# Antibody Fv mutations against a bacterial HPr family protein

The target was a bacterial phosphotransferase system HPr family protein.

Target sequence: MVERRVTVKNRLGLHARAAAQLVRTASEFQSIVRLERADGSAAADAKSILSVLMLAACCGTELRIMADGVDEERAISALEALFQTGFGESDPQV

Starting Fv, numbered sequentially along each chain: VH: QVQLLQSGAELVRPGSSVKISCKASGYTFTDYYMHWVKQRPGQGLEWIGQIDPEDGGTHYNGNFRDKATLTADKSSSTAYMHLSSLTSEDSAVYFCARDGSPSVRLDYWGQGTLVTVSA VL: DIQMTQSPASLSVSVGETVTITCRASENVYKSLIWYQQKQGKSPQLLVYAAKNLADGVPSRFSGSGSGTQYSLKINSLQSEDFGSYYCQHSFEKPYTFGAGTKLEIK

The structures and the effects of mutations on binding were all predicted by computer rather than measured.

## Step 1: light E93→K

Light E93→K ranked far lower than the parent, here the starting Fv, and was dropped. In CDR-L3, the glutamate had rested against target E73 and R74, forming a salt bridge with the arginine. Lysine might have suited target E73, but it also put a positive charge beside target R74. The variant could not be placed reliably on the target, so the broken salt bridge is only a likely cause.

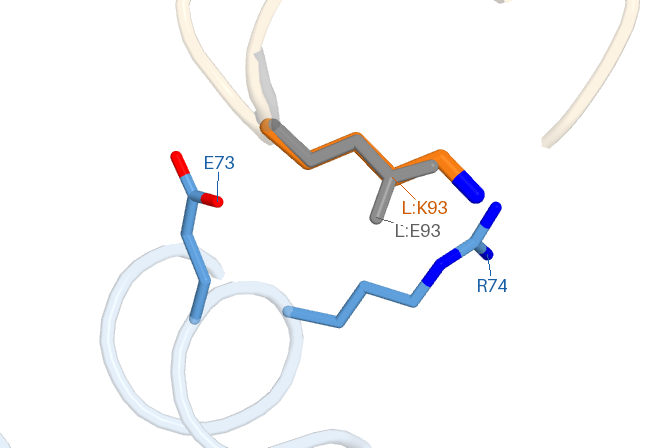
Light E93→K laid onto the parent's pose near target E73 and R74, with the old side chain gray, the new one orange and target residues blue. In every panel, a dashed line is a polar contact in that particular model; only those that persist from model to model count as bonds in the text.

## Step 2: heavy S103→I

With heavy S103→I, the modelled interaction got far weaker, and serine stayed. This CDR-H3 residue had lain against target E80, hydrogen bonding to it through the backbone and to target Q84 through the side chain. No dependable pose emerged for the variant. Isoleucine has no hydroxyl, and its branched hydrocarbon may have been too bulky for this polar spot.

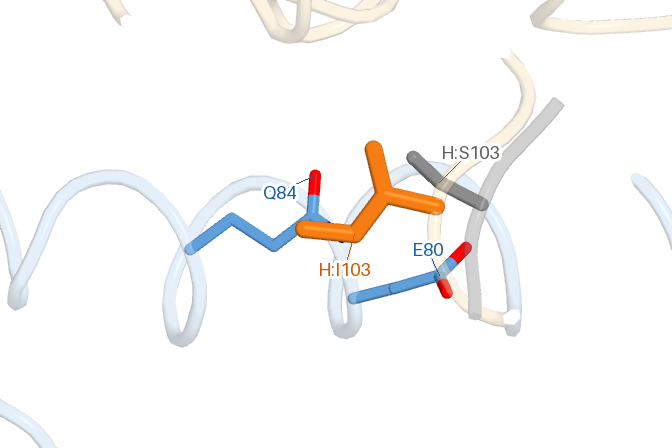
Heavy S103→I laid onto the parent's pose, with target E80 and Q84.

## Step 3: heavy S103→N

Heavy S103→N also ranked far worse than the parent and was discarded. Asparagine can form hydrogen bonds, yet the variant had no convincing pose to replace serine's contacts with target E80 and Q84. Since a polar and a nonpolar replacement both failed, serine's small size probably mattered.

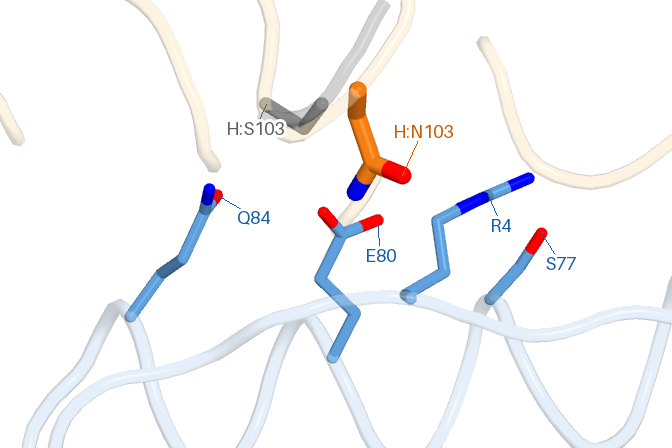
Heavy S103→N laid onto the parent's pose, with target R4, S77, E80 and Q84.

## Step 4: light S32→G

The Fv with light S32→G ranked far lower, leaving the parent in place. This CDR-L1 serine had only grazed target S77 and A81, and the variant's placement was uncertain, so contacts did not explain so large a loss. Glycine may have loosened the loop.

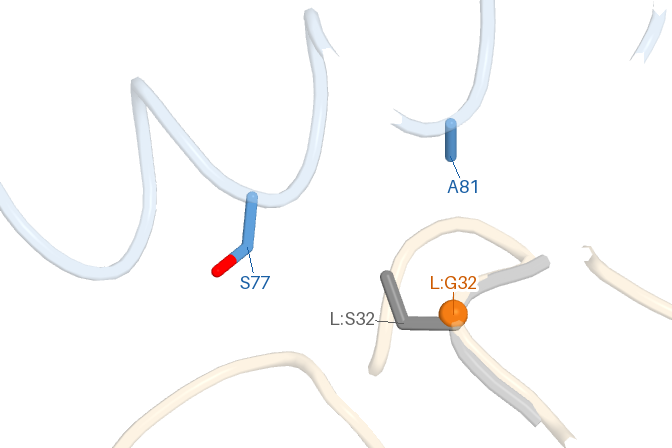
Light S32→G beside target S77 and A81.

## Step 5: light Y30→F

Light Y30→F ranked about level with the parent and was not kept. The CDR-L1 tyrosine had covered target T25, E28, F29 and A78 and hydrogen bonded to target E28. Phenylalanine gave up that bond and the contact with target T25 but held the rest. Elsewhere, heavy P102 settled against target E80, and light E93 was no longer close to the like charge of target E73. The hydroxyl appeared dispensable.

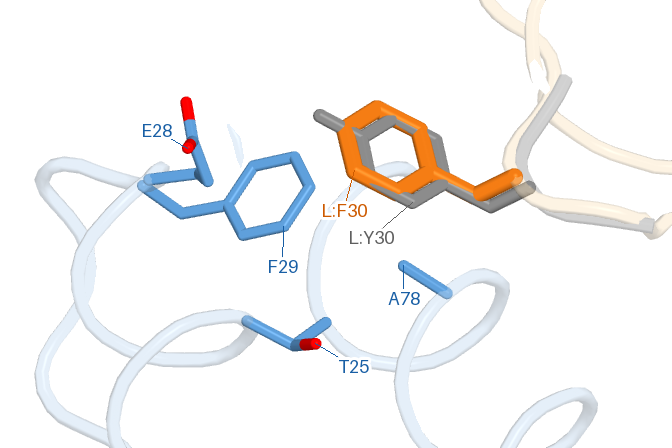
Light Y30→F with target T25, E28, F29 and A78.

## Step 6: light E27→S

Light E27→S made the modelled interaction much weaker and was rejected. From CDR-L1, the glutamate had formed a salt bridge with target R74, the same arginine that light E93 engaged. A short, neutral serine cannot supply that pairing. Although the variant had no trustworthy pose, the result suggested that the arginine needed both acidic partners.

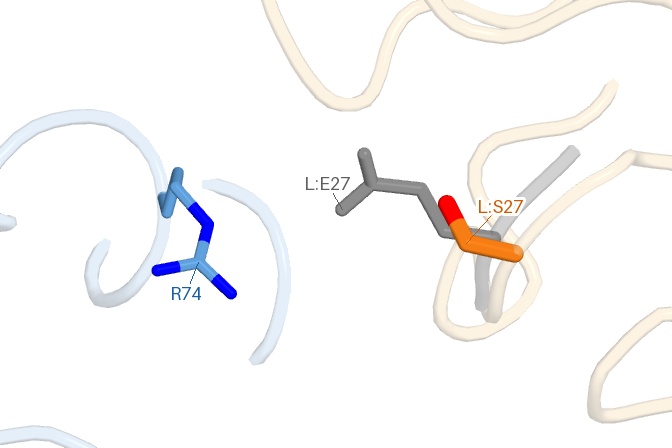
Light E27→S near target R74.

## Step 7: light F92→L

Light F92→L ranked higher, and this variant became the parent. The CDR-L3 phenylalanine had pressed against target F29, R74 and S77. Leucine retained the packing only with target R74, along with the backbone hydrogen bond to target S77. The close approach of like charges between light E93 and target E73 also disappeared, though that had brought no gain in step 5. Perhaps the smaller hydrophobic side chain let the loop sit more comfortably.

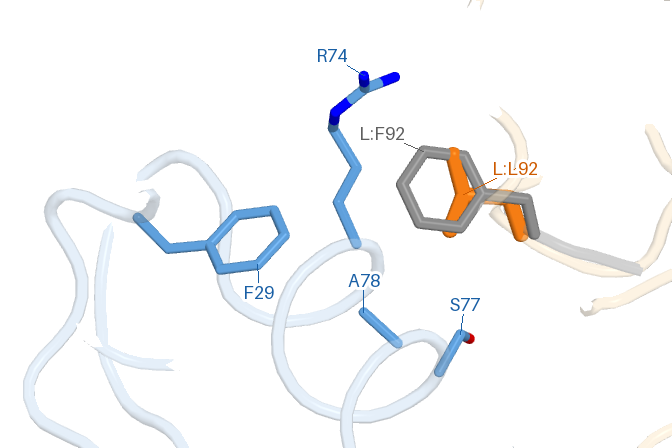
Light F92→L among target F29, R74, S77 and A78.

## Step 8: light N28→R

The ranking hardly moved with light N28→R, so the parent kept asparagine. That CDR-L1 residue had made only glancing contact with target R74, whereas arginine reached target E28 and formed a salt bridge. The attraction may have been offset by the cost of ordering a long side chain and stripping water from the charges.

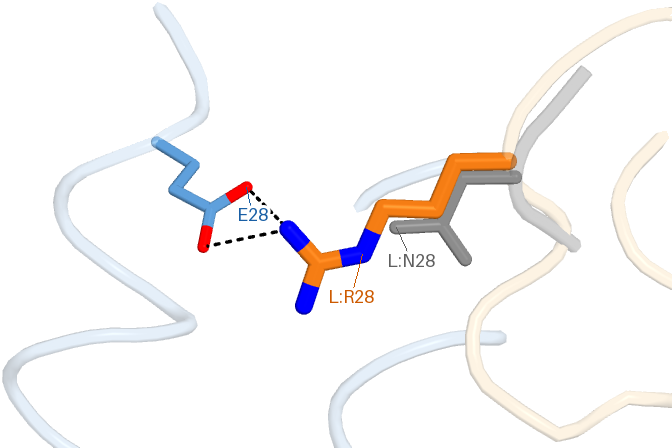
Light N28→R with target E28.

## Step 9: light E93→R

Light E93→R ranked far worse than the parent and was abandoned. The glutamate had still been nestled against target E73 and R74, with its salt bridge to the latter, and the variant could not be positioned with confidence. Arginine thus behaved as lysine had, supporting the inference that a positive charge was poorly tolerated next to target R74.

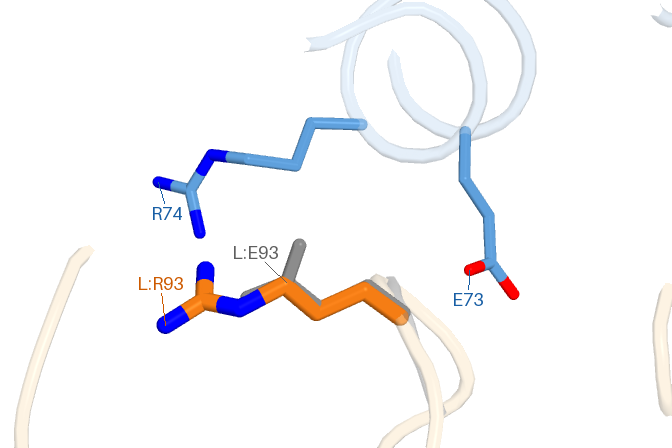
Light E93→R laid onto the parent's pose, with target E73 and R74.

## Step 10: light K94→Y

After light K94→Y, the modelled interaction was far weaker, and lysine was retained. This CDR-L3 residue had held target E73 through both a backbone hydrogen bond and a salt bridge. Tyrosine could in principle keep the backbone bond, so the lost charge or the bulky ring was the likelier problem. There was no reliable pose to distinguish them.

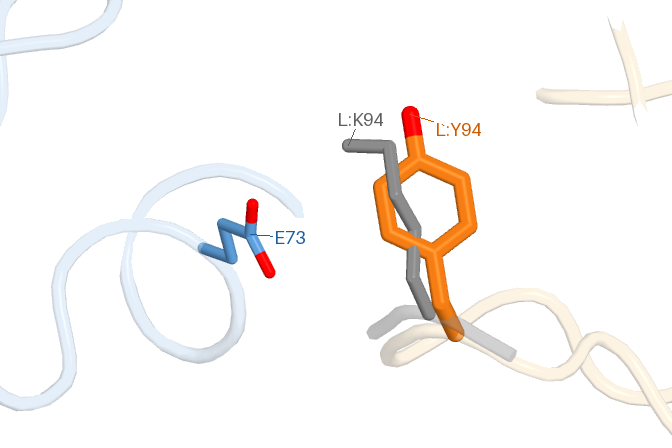
Light K94→Y beside target E73.

## Step 11: light N53→R

Light N53→R left the ranking about where it was and was not carried forward. Arginine preserved this CDR-L2 position's hydrogen bond to the backbone of target Q84, and added packing with target T85 and a salt bridge to target D91. Light Y30 also gained contact with target T25. However, the arginine came near positive target K9, and light E93 again approached negative target E73, so gains and repulsions may have cancelled.

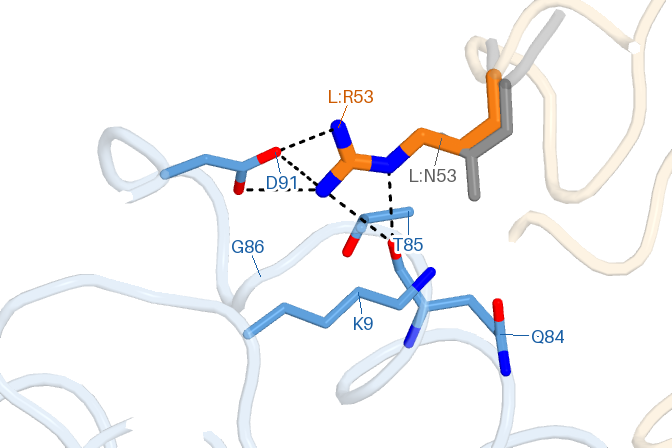
Light N53→R with target K9, Q84, T85, G86 and D91.

## Step 12: heavy P102→N

Heavy P102→N ranked better and joined light F92→L in the parent. The CDR-H3 proline had leaned on target E80, while asparagine made no lasting target contact. Its neighbour, heavy S103, traded a backbone hydrogen bond to target E80 for a side-chain one, lost its bond to target Q84 and came to rest against target R4. The gain came despite light E93 nearing the charge of target E73 again. Removing proline's constraint plausibly let the loop present the serine more favorably.

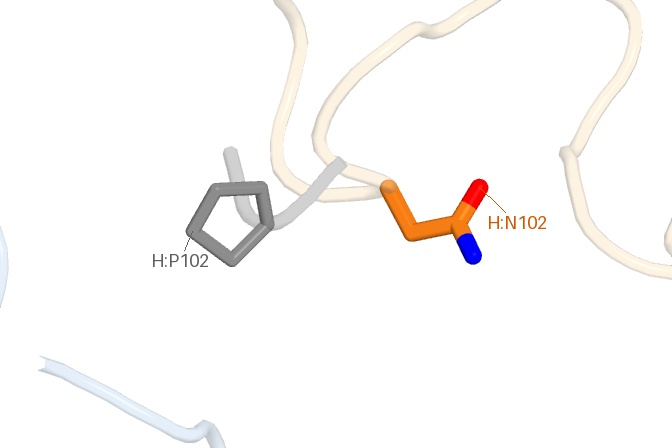
Heavy P102→N, with the old binder laid onto the new pose and no target residue near enough to draw.

## Step 13: heavy G57→N / heavy R105→K

Together, heavy G57→N / heavy R105→K ranked much like the parent, and neither was adopted. Heavy position 57, in CDR-H2, had no persistent target contact before or after. In CDR-H3, lysine lost the arginine's faint contact with target Q84. The like charges of light E93 and target E73 moved apart, with no evident benefit. Both mutated sites seemed peripheral, although neither was tested alone.

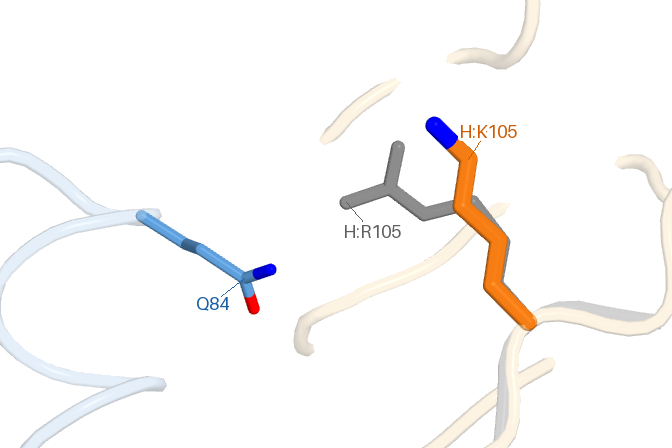
Heavy R105→K near target Q84.

## Step 14: light Y49→W

Light Y49→W produced no clear change in the modelled interaction, and the parent stood. This framework tyrosine had just brushed target Q84, and the larger tryptophan packed against it. Extra contact with a flexible polar side chain apparently offered little.

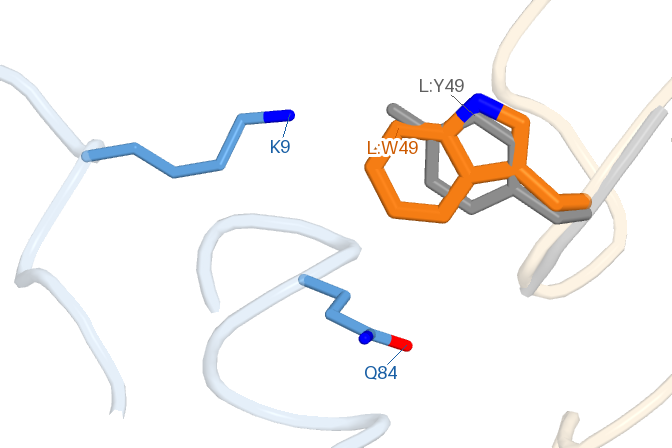
Light Y49→W with target K9 and Q84.

## Step 15: light Y30→W / light K31→L

The modelled interaction got stronger with light Y30→W / light K31→L, and both CDR-L1 mutations entered the parent. Tryptophan lost tyrosine's hydrogen bond to target E28 but kept the packing with target E28, F29 and A78. It also reached target T25, which the tyrosine no longer covered in this parent. Leucine, like the lysine before it, only skimmed target A81 and T85. The broader ring may have fitted the patch better, or replacing the lysine may have helped; no variant separated the two.

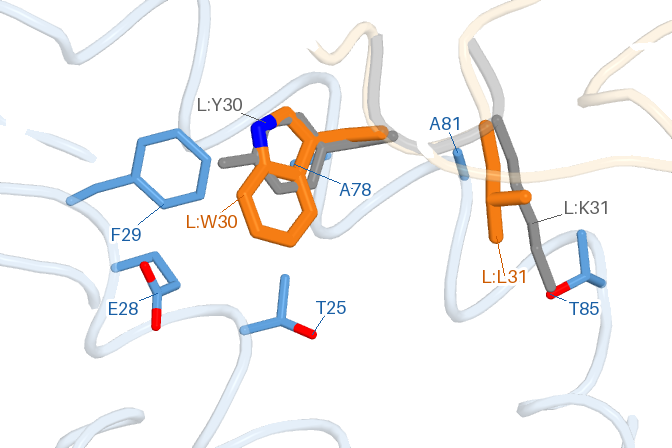
Light Y30→W / light K31→L with target T25, E28, F29, A78, A81 and T85.

## Step 16: light Y96→Q

Light Y96→Q ranked lower than the parent and was set aside. The CDR-L3 tyrosine had hydrogen bonded to target E73, which glutamine scarcely reached. Glutamine can donate a hydrogen bond too, but it was probably too short and flexible to stand in for a hydroxyl held out on a rigid ring.

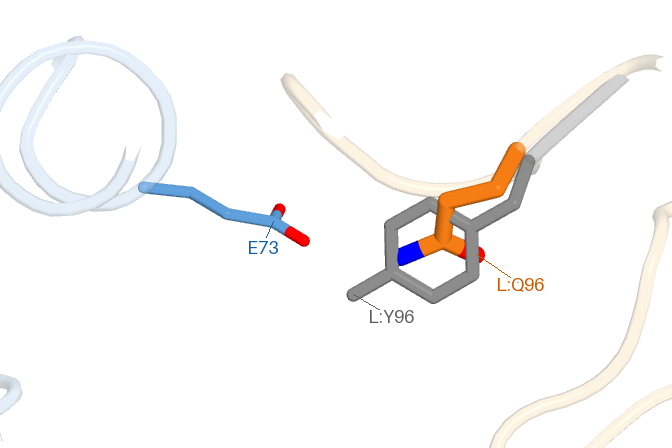
Light Y96→Q beside target E73.

## The resulting Fv

The best design carried light Y30→W / light K31→L / light F92→L / heavy P102→N. It ranked far higher than the starting Fv, and its interface was predicted with confidence.

Final sequence: VH: QVQLLQSGAELVRPGSSVKISCKASGYTFTDYYMHWVKQRPGQGLEWIGQIDPEDGGTHYNGNFRDKATLTADKSSSTAYMHLSSLTSEDSAVYFCARDGSNSVRLDYWGQGTLVTVSA VL: DIQMTQSPASLSVSVGETVTITCRASENVWLSLIWYQQKQGKSPQLLVYAAKNLADGVPSRFSGSGSGTQYSLKINSLQSEDFGSYYCQHSLEKPYTFGAGTKLEIK

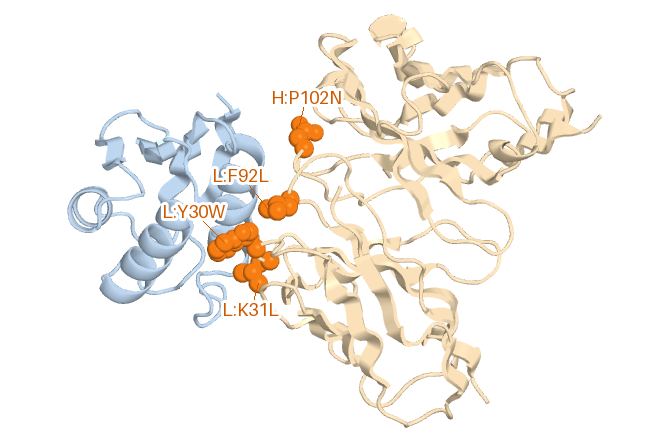
The whole final complex, with the target pale blue, the binder pale orange and side chains that differ from the start as orange spheres.

## What the predictions favored

The predictions favored a binder that matched the adjacent, opposite charges of target E73 and R74. Glutamates at light 27 and 93 paired with the arginine, while lysine at light 94 and tyrosine at light 96 engaged the glutamate. Beside them, leucine was preferred to phenylalanine at light 92.

The patch formed by target T25, E28, F29 and A78 suited an aromatic ring at light 30, with tryptophan alongside leucine at light 31 ranking best. Target S77 was held by hydrogen bonds from light S32 and the backbones of light S91 and L92, and target Q84 was met by light Y49, A50 and N53. On the heavy chain, the predictions favored a small serine at 103 facing target R4 and E80, preceded by asparagine rather than proline.

The changes to avoid were a positive charge at light 93, a larger residue at heavy 103, glycine at light 32, and replacements that removed the charge at light 27 or 94 or the tyrosine at light 96. Extra salt bridges from light 28 or 53 and a bigger ring at light 49 brought no predicted gain in binding.